# An antibody Fv against a thymidylate kinase-like protein

The antibody covered a largely helical surface of a thymidylate kinase-like domain-containing protein from the Parcubacteria group. Its heavy chain lay mainly over short helices and proline-containing loops, and its light chain over adjoining helices and nearby arginines.

Target sequence: MLIVIDGIDGTGKTTQTEYLIKNLKKAGYAVETLDFPHYQNFFGQMVRQYLAGEFGNIDQVDPHLATMLYALDRWQTKNKIQKWLKQKKVVVLARYTTANLIHQAIKVPASKRADFQNWIENLEYEILGLPKPDLVVCLYLPARMAYTLITKRGRPKDIHEADIMHLNAAANQALKLCRQHKTWRLLRCHRGNTILSREEVAKQLWRLTAPFI

Starting heavy-chain and light-chain sequences: VH: DVQLQESGPSLVKPSQTLSLTCSVTGDSISSGSWSWIRKFPGNRLEYMGYVSQYGYTDYNPSLKSRISITRDTSKNQYYLDLNSVTTEDTATYYCANYGLAYWGQGTLVTVSA VL: DIVLTQSPATLSVTPGNSVSLSCRASQSEDIEVHWYQQKSHESPRLLIKFTIFLQSGIPSRFSGSGSGTDFTLSINSVETEDFGMYFCQQFNDDPYTFGGGTKLEIK

Computed backbone of the complex, before any changes:
């Protein structure tokens, strides 16, 4: 069983992954986890260099190149993930192939995005042979709420348009992917204009995942 | 402090290509994404398209294959070409950054025989 | 295409009074709207971005609110320089679209 927790920045992916792992262990399951990028590996180090600007300005690096770096980082862990799945463990990944489908895909115009998504899926699952997730849970907040949490208590003096435009595109892409894929589930970390507590989000995450295990 | 300014002809004949230039100062165009917008008589605004910081373009389907947006990073300029114009393309044309926080002054382009 | 419907088309107000301008999206939820002012012979000016954030340099009498498909631009104590056209706009789906506008005029 391969479960992926993903979502836009500011949604508390790490905290929710920890809650889910605790609940799975309480229910008697053997659980393994990884977080990506895996910076200790060769291609994880290449991702770190990419993020540091060693391949040029991040905003100018072609999204196909960035996609390949992240995919190769995951490929280095493929055999470990496959071994755990053969051992019938529950594998919980914080970000997986799903991060490319959300964050790299939004770097291309909407009219080209479907073809780019198909290319990402072919690269990750067919060419590199990474296992497909059984369940993807996308933690979601509207861009204005996510931006407020990232930049303090909702008082940014001067909003940088590129940052919130990126969050908005990522949020919209996550919504779209959840509508397109039956194995993707959206988890709203808000109710109306109110941000849910981490405990309430964890309860909903458990309700979404328990039927699959 | 980003500033944008449109330049080009104010009169274009039907069936010709409308070509406009946007000159950007105060930021490099290679680090951002840049848009063209037009306002028709009667106050209707239309988003025409953009060129991304990666060089990709996206166009309003209403303009189909008539539109081309290109850039020259060495001149810090980007361009609008609209082919096969008709009198219905008469509008005020604006260049703007992708987030539409910074706009040029606008240039009225009239399409008439 | 996301259709943005602004109402009313024209709003007459005495300076000093407060007003609210409406923008409704054809999509069900999860949209952010941006608000622009355009005075005669000027370029559009960004007032509010992402529904609630006031653009730098815009007076605090302007505010934005809303969620789902219903959005509001509020102007507390309208001043004479506030008269003109107001447009809402979205970046949530291609093509990006503007509302039809609301004309704010002196009563």
């Amino acid at each position: 069983m391969l479960i992926v927790i993903d979502g836009i920045d500011g949604t508390g992916k790490t905290t929710q992954t920890e809650y889910l792992i605790k609940n799975l262990k309480k229910a008697g399951y053997a659980v393994e986890t990884l977080d990506f990028p895996h910076y200790q590996n060769f291609f994880g180090q290449m991702v770190r260099q990419y993020l540091a600007g060693e391949f040029g300005n991040i905003d100018q690096v072609d999204p196909h190149l960035a996609t390949m770096l992240y995919a190769l980082d995951r490929w280095q862990t493929k055999n470990k993930i496959q071994k755990w799945l053969k051992q019938k463990k529950v594998v919980v990944l914080a970000r997986y192939t799903t991060a490319n489908l959300i964050h790299q895909a939004i770097k291309v115009p909407a009219s080209k995005r479907a073809d780019f998504q198909n290319w990402i899926e072919n690269l990750e699952y067919e060419i590199l042979g990474l296992p497909k997730p059984d369940l993807v849970v996308c933690l979601y907040l509207p861009a204005r709420m996510a931006y407020t949490l990232i930049t303090k208590r909702g008082r940014p003096k001067d909003i940088h348009e590129a940052d919130i435009m990126h969050l908005n595109a990522a949020a919209n892409q996550a919504l779209k992917l959840c509508r397109q894929h039956k194995t993707w589930r959206l988890l709203r970390c808000h109710r109306g204009n109110t941000i849910l507590s981490r405990e309430e989000v964890a309860k909903q995450l458990w309700r979404l995942t328990a039927p699959f295990i | 402090d980003v500033q944008l300014q449109e330049s080009g002809p104010s009169l274009v004949k039907p069936s010709q290509t409308l070509s406009l230039t946007c000159s950007v100062t105060g930021d490099s165009i290679s680090s951002g994404s840049w848009s063209w917008i037009r306002k028709f008589p009667g106050n209707r605004l239309e988003y025409m398209g953009y060129v991304s910081q990666y060089g990709y373009t996206d166009y309003n389907p209403s303009l189909k294959s008539r539109i081309s947006i290109t850039r020259d990073t060495s001149k810090n300029q980007y361009y609008l070409d609209l082919n096969s114009v008709t009198t219905e393309d008469t509008a005020t044309y604006y260049c703007a950054n992708y987030g539409l926080a910074y706009w040029g002054q606008g240039t009225l382009v009239t399409v008439s025989a | 295409d996301i259709v943005l419907t602004q109402s009313p088309a024209t709003l007459s107000v005495t300076p000093g009074n407060s007003v609210s301008l409406s923008c409704r999206a054809s999509q069900s939820e999860d949209i952010e709207v941006h608000w622009y002012q355009q005075k005669s012979h000027e370029s559009p000016r960004l007032l509010i971005k992402f529904t609630i954030f006031l653009q730098s340099g815009i007076p605090s009498r302007f505010s934005g609110s809303g969620s789902g498909t219903d959005f509001t631009l509020s102007i507390n104590s309208v001043e004479t320089e506030d008269f003109g056209m107001y447009f809402c706009q979205q970046f949530n789906d291609d093509p990006y679209t503007f509302g039809g506008g609301t004309k704010l005029e002196i009563k």

All structures and binding outcomes were computational predictions, and none was measured. Residues were numbered sequentially along each chain, not by an antibody numbering scheme. Each design was compared with the parent sequence, meaning the highest-ranked sequence up to that point.

## CDR-H2 and the light-chain polar contacts

Heavy-chain Asp58Asn + light-chain Asn92Ser ranked lower than the parent sequence. Heavy-chain Asp58 had rested against target Pro109 and hydrogen-bonded to target Ser111, while light-chain Asn92 had bonded to target Asn172 through both backbone and side chain. The edited antibody could not be placed reliably on the target, and the effects of the two edits could not be separated.

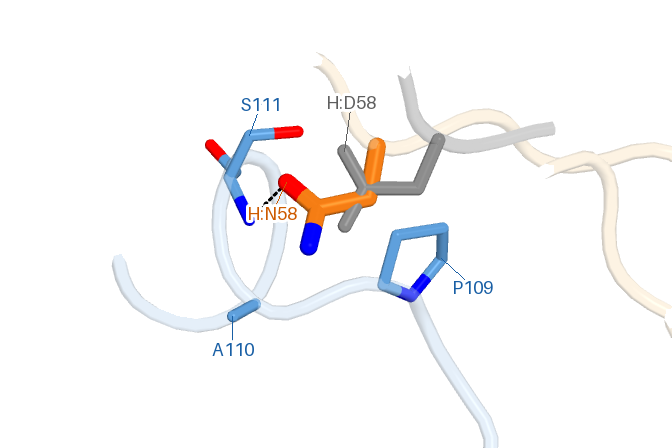
Heavy-chain Asp58Asn near target Pro109, Ala110 and Ser111, with the old side chain gray, the new one orange and target residues blue. Here and below, any dashes link polar atoms that lie close in one sampled model; only those that persist from model to model count as bonds in the text.

Heavy-chain Tyr56Trp left the ranking about unchanged and was not retained. The tyrosine had hydrogen-bonded to target Asp62 and lain against target Pro63, Val108 and Pro109. Tryptophan kept the last two and exchanged the others for target His64 and Lys112, so its broader ring may have compensated for the lost bond.

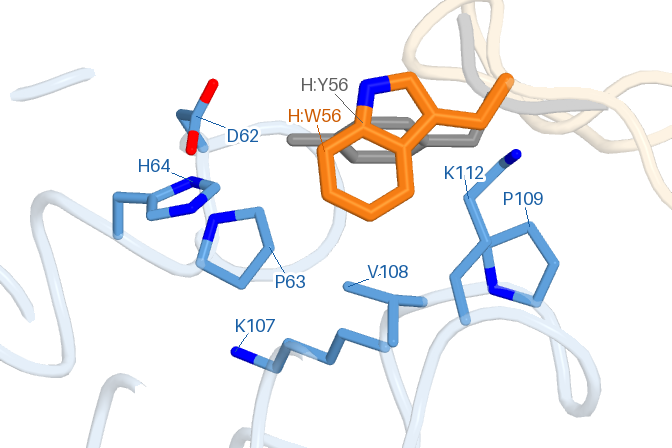
Heavy-chain Tyr56Trp with target Asp62, Pro63, His64, Val108, Pro109 and Lys112.

With heavy-chain Tyr102Leu + light-chain Glu32Ile, the design fell far behind in the prediction. Heavy-chain Tyr102 had made no consistent target contact, whereas light-chain Glu32 had formed a salt bridge with target Arg144. No dependable binding geometry emerged. Loss of that charge pair was a plausible cause, although the heavy-chain edit could also have disturbed its own loop.

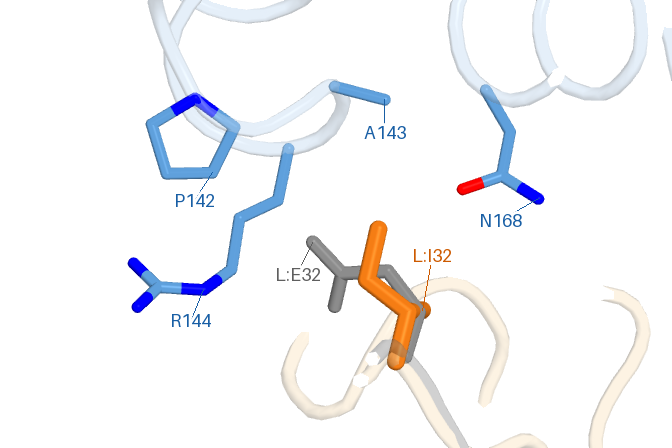
Light-chain Glu32Ile with target Pro142, Ala143, Arg144 and Asn168.

Heavy-chain Tyr54Phe outperformed the parent sequence in silico. Phenylalanine preserved the tyrosine's contacts with target Asp59, Gln60, Val61, Pro63 and Lys107 and added target Asp62. The hydroxyl had made no hydrogen bond to the target, so removing it may have spared the cost of burying an unpaired polar group. Elsewhere, heavy-chain Tyr50 met target Pro109, and light-chain Glu32 gained hydrogen bonds to the backbone of target Ala143 and Arg144. This design became the parent sequence.

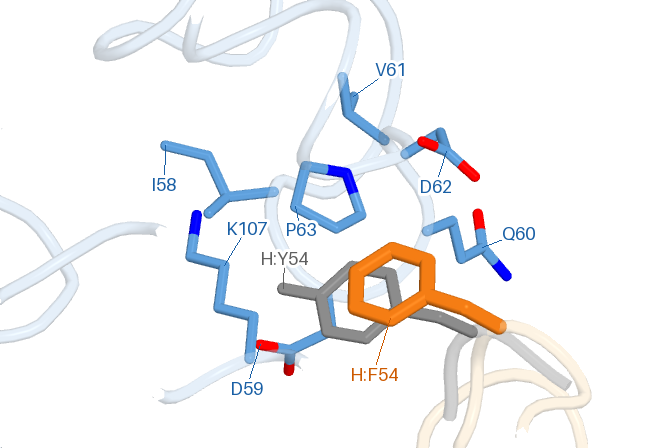
Heavy-chain Tyr54Phe with target Asp59, Gln60, Val61, Asp62, Pro63 and Lys107.

## CDR-L1 and the target's arginines

The modelled interaction got weaker with light-chain Asp30Val + Phe53Val. At light-chain position 30, a salt bridge to target Arg188 gave way to nonpolar contact with target Tyr140 and Leu175. At light-chain position 53, valine no longer reached target Arg144, Tyr147 or Ile164, all of which the ring had touched. Light-chain Glu32 also lost its bonds to the target backbone. Either edit could have been responsible, and neither was kept.

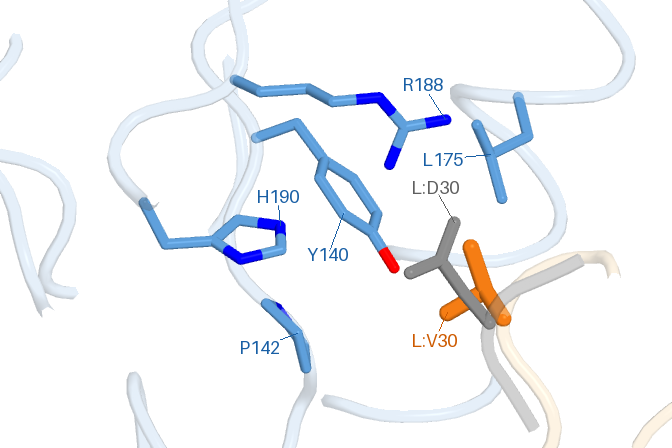
Light-chain Asp30Val with target Tyr140, Leu175 and Arg188.

Light-chain Glu29Asp + Ile31Glu ranked about level with the parent sequence, which stayed in place. The shorter aspartate gave up the salt bridge that light-chain Glu29 had made with target Arg179, suggesting that this pairing was dispensable. Light-chain position 31 only grazed target Arg144 with either side chain, so the added charge found no firm partner.

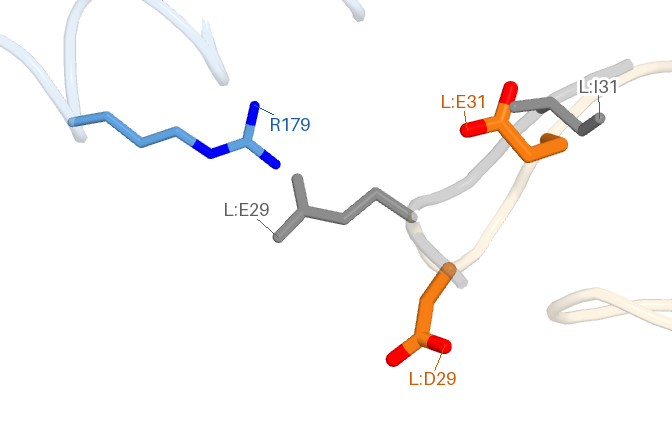
Light-chain Glu29Asp + Ile31Glu with target Arg179.

Light-chain Glu32Tyr underperformed by a wide margin in silico. The glutamate had paired with the charge of target Arg144 and accepted hydrogen bonds from the backbone of target Ala143 and Arg144. With tyrosine, the placement of the antibody became uncertain. This single edit suggested that the site needed a carboxylate, in agreement with the earlier design containing isoleucine there.

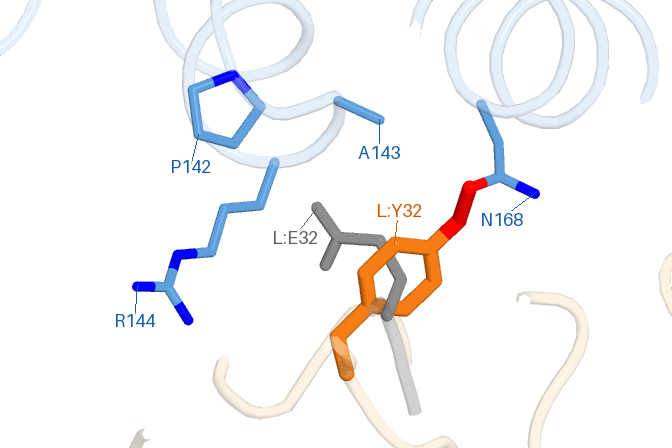
Light-chain Glu32Tyr with target Pro142, Ala143, Arg144 and Asn168.

## The surfaces around target Pro109 and Met165

Heavy-chain Asp58Trp made little difference to the ranking and was set aside. Tryptophan lay against target Pro109 and Ser111 but lacked the aspartate's hydrogen bond to the latter, and light-chain Glu32 lost its bonds to the target backbone. Tolerance of so different a side chain implied that heavy-chain Asp58 was not essential.

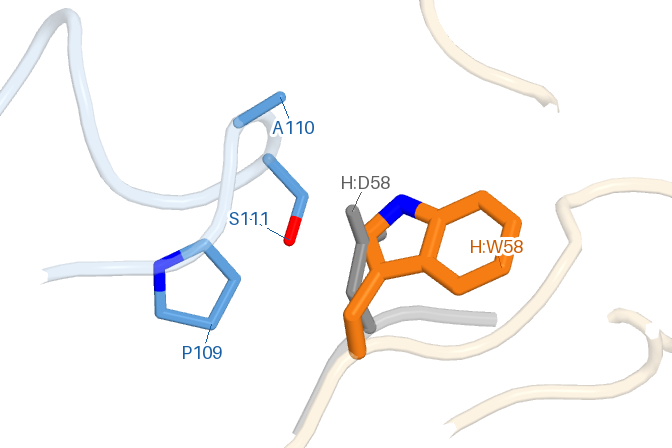
Heavy-chain Asp58Trp with target Pro109, Ala110 and Ser111.

Heavy-chain Tyr98Trp came out behind in the prediction. Both rings touched target Met165, so the added bulk brought no new partner, while light-chain Glu32 lost its bond to the backbone of target Ala143. The larger ring may have shifted the fit, but the contacts offered no clear explanation.

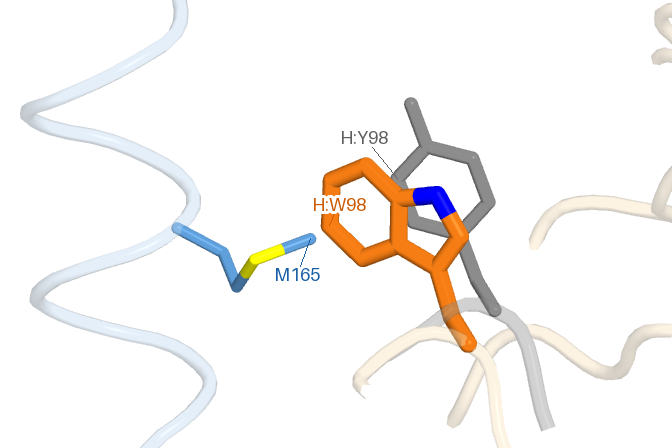
Heavy-chain Tyr98Trp with target Met165.

For light-chain Phe50Leu, the modelled interaction got stronger. Phenylalanine had touched target Ile164, Met165 and Asn168. Leucine gave up the methionine but also reached target Ala143, Arg144 and Tyr147, suggesting that a smaller, branched side chain settled more readily between these helices. Light-chain Lys49 came into contact with target Ile164 as light-chain Phe53 left it. The edit joined the parent sequence.

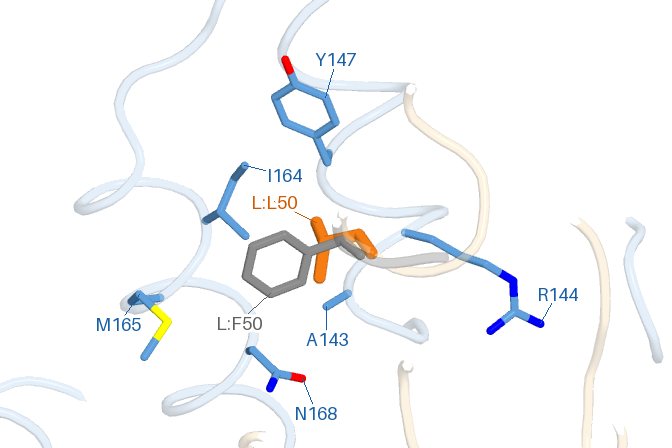
Light-chain Phe50Leu with target Ala143, Arg144, Tyr147, Ile164, Met165 and Asn168.

## CDR-H2 and the light-chain contacts along the helices

Heavy-chain Gln53Ser ranked much the same as the parent sequence and was not adopted. Like glutamine, serine touched target Asp59 and hydrogen-bonded to its backbone, so a short polar side chain apparently sufficed. Small changes elsewhere, including a new bond from light-chain Gln55 to target Glu161, brought no net advantage.

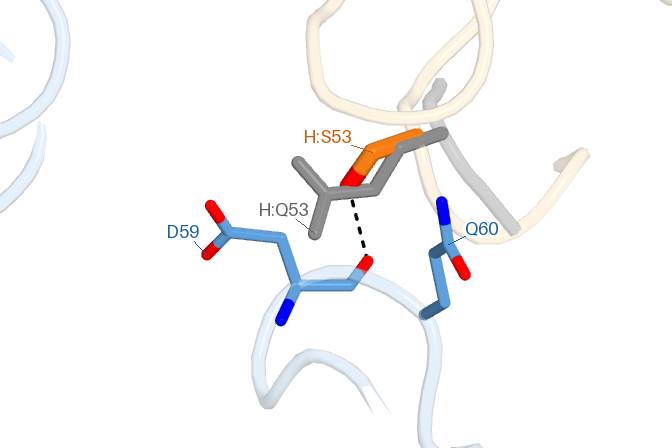
Heavy-chain Gln53Ser with target Asp59 and Gln60.

Heavy-chain Asp58Gly + light-chain Phe91Leu came out ahead in the prediction. Glycine lost the hydrogen bond to target Ser111 and only brushed target Pro109. Leucine retained the ring's contact with target Met165, and its backbone now bonded to target Asn168 and Asn172. Light-chain Asn92 lost its side-chain bond to target Asn172, but light-chain Asp93 gained a salt bridge to target Arg113, and light-chain Asp94 reached target Pro109 and bonded to the backbone of target Ala110. The smaller residues may have let CDR-L3 sit closer, although neither edit was tested alone. Both entered the parent sequence.

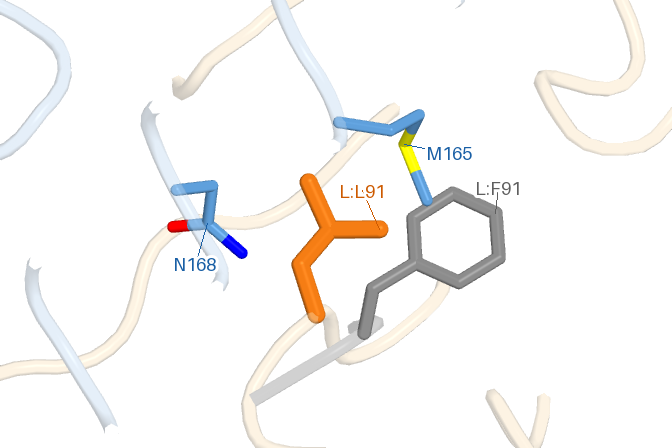
Light-chain Phe91Leu with target Met165 and Asn168.

With heavy-chain Phe54Leu, the modelled interaction held roughly steady, and the parent sequence was kept. Leucine still covered target Gln60, Val61, Asp62 and Pro63, while losing target Asp59 and Lys107. Together with the earlier replacement of tyrosine, this suggested that nonpolar character mattered more here than an aromatic ring.

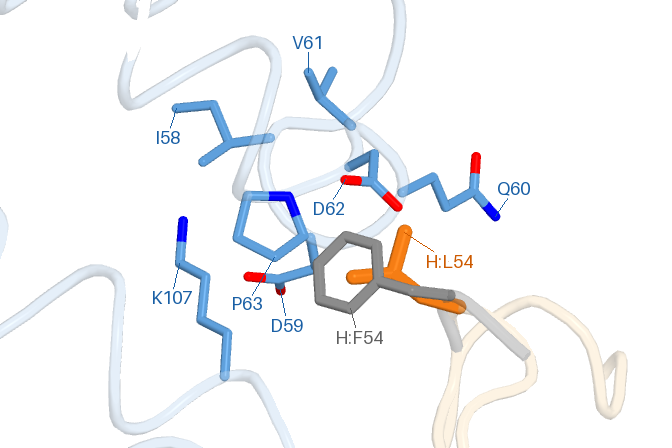
Heavy-chain Phe54Leu with target Asp59, Gln60, Val61, Asp62, Pro63 and Lys107.

Heavy-chain Tyr98Phe + light-chain Leu50Phe ranked far lower. Heavy-chain position 98 still touched target Met165 without its hydroxyl. The restored light-chain phenylalanine returned to target Ile164, Met165 and Asn168, abandoning target Ala143, Arg144 and Tyr147. Contacts from heavy-chain Ala101 to target Glu161, light-chain Lys49 to target Ile164 and light-chain Leu91 to target Met165 also disappeared.

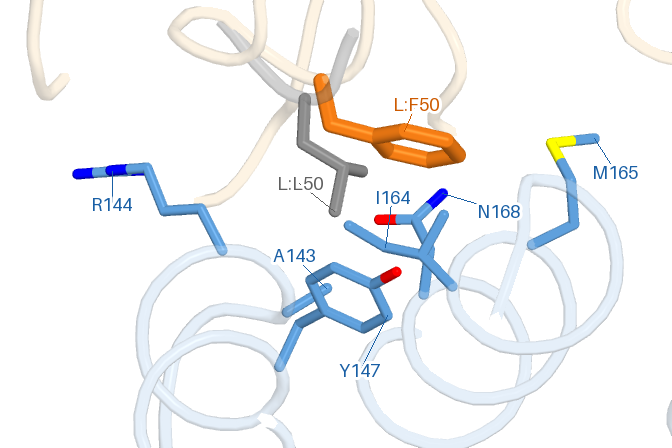
Light-chain Leu50Phe, from the paired edit, with target Ala143, Arg144, Tyr147, Ile164, Met165 and Asn168.

Light-chain Leu50Phe alone also underperformed heavily in silico. The ring made the same exchange of contacts, and heavy-chain Ala101 and light-chain Lys49 again lost their target partners. The reversion was thus sufficient for a large predicted loss, perhaps because the ring held neighbouring residues off the surface. The effect of heavy-chain Tyr98Phe remained unresolved.

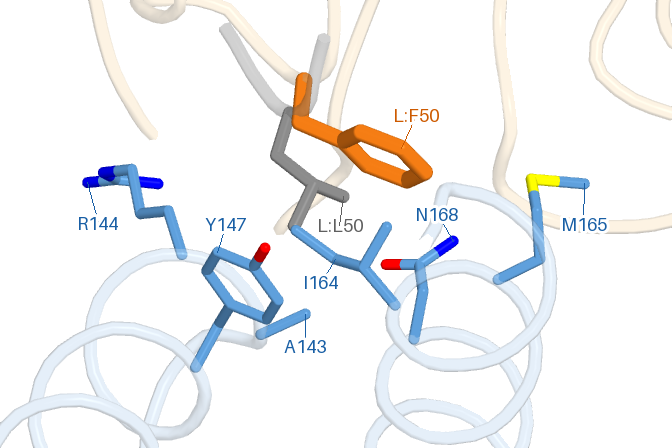
Light-chain Leu50Phe with target Ala143, Arg144, Tyr147, Ile164, Met165 and Asn168.

## The whole interface

The best design carried heavy-chain Tyr54Phe + Asp58Gly and light-chain Phe50Leu + Phe91Leu. It ranked far higher than the starting antibody, and its interface was predicted with confidence.

Final sequences: VH: DVQLQESGPSLVKPSQTLSLTCSVTGDSISSGSWSWIRKFPGNRLEYMGYVSQFGYTGYNPSLKSRISITRDTSKNQYYLDLNSVTTEDTATYYCANYGLAYWGQGTLVTVSA VL: DIVLTQSPATLSVTPGNSVSLSCRASQSEDIEVHWYQQKSHESPRLLIKLTIFLQSGIPSRFSGSGSGTDFTLSINSVETEDFGMYFCQQLNDDPYTFGGGTKLEIK

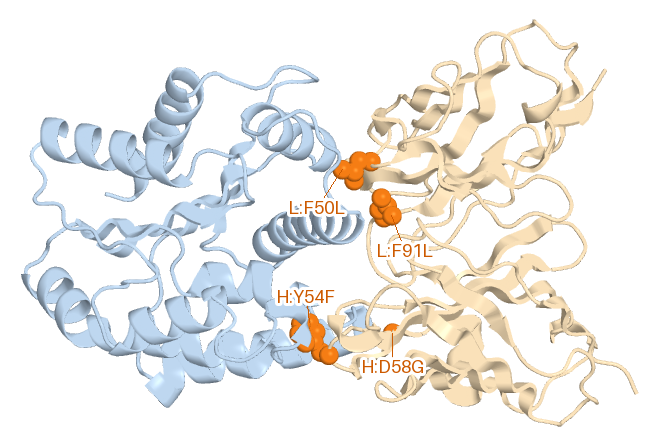
The final complex, with the target pale blue, the antibody pale orange and side chains that differ from the start as orange spheres.

The predictions favored an acidic side chain at light-chain position 32, facing target Arg144 and its backbone, and leucine at light-chain position 50, between target Tyr147 and Ile164. They also favored a nonpolar residue at heavy-chain position 54 over target Pro63, and, as a pair, heavy-chain Gly58 with light-chain Leu91. Heavy-chain position 56 accepted tyrosine or tryptophan against target Val108 and Pro109, and heavy-chain position 53 accepted glutamine or serine.

The models argued against tyrosine at light-chain position 32, phenylalanine at light-chain position 50 and tryptophan in place of heavy-chain Tyr98 beside target Met165. Replacing light-chain Asp30 and Phe53 together with valine was also disfavored. Overall, the predictions favored carboxylates opposite the target's interface arginines and compact nonpolar side chains along its helices, with no benefit from added bulk.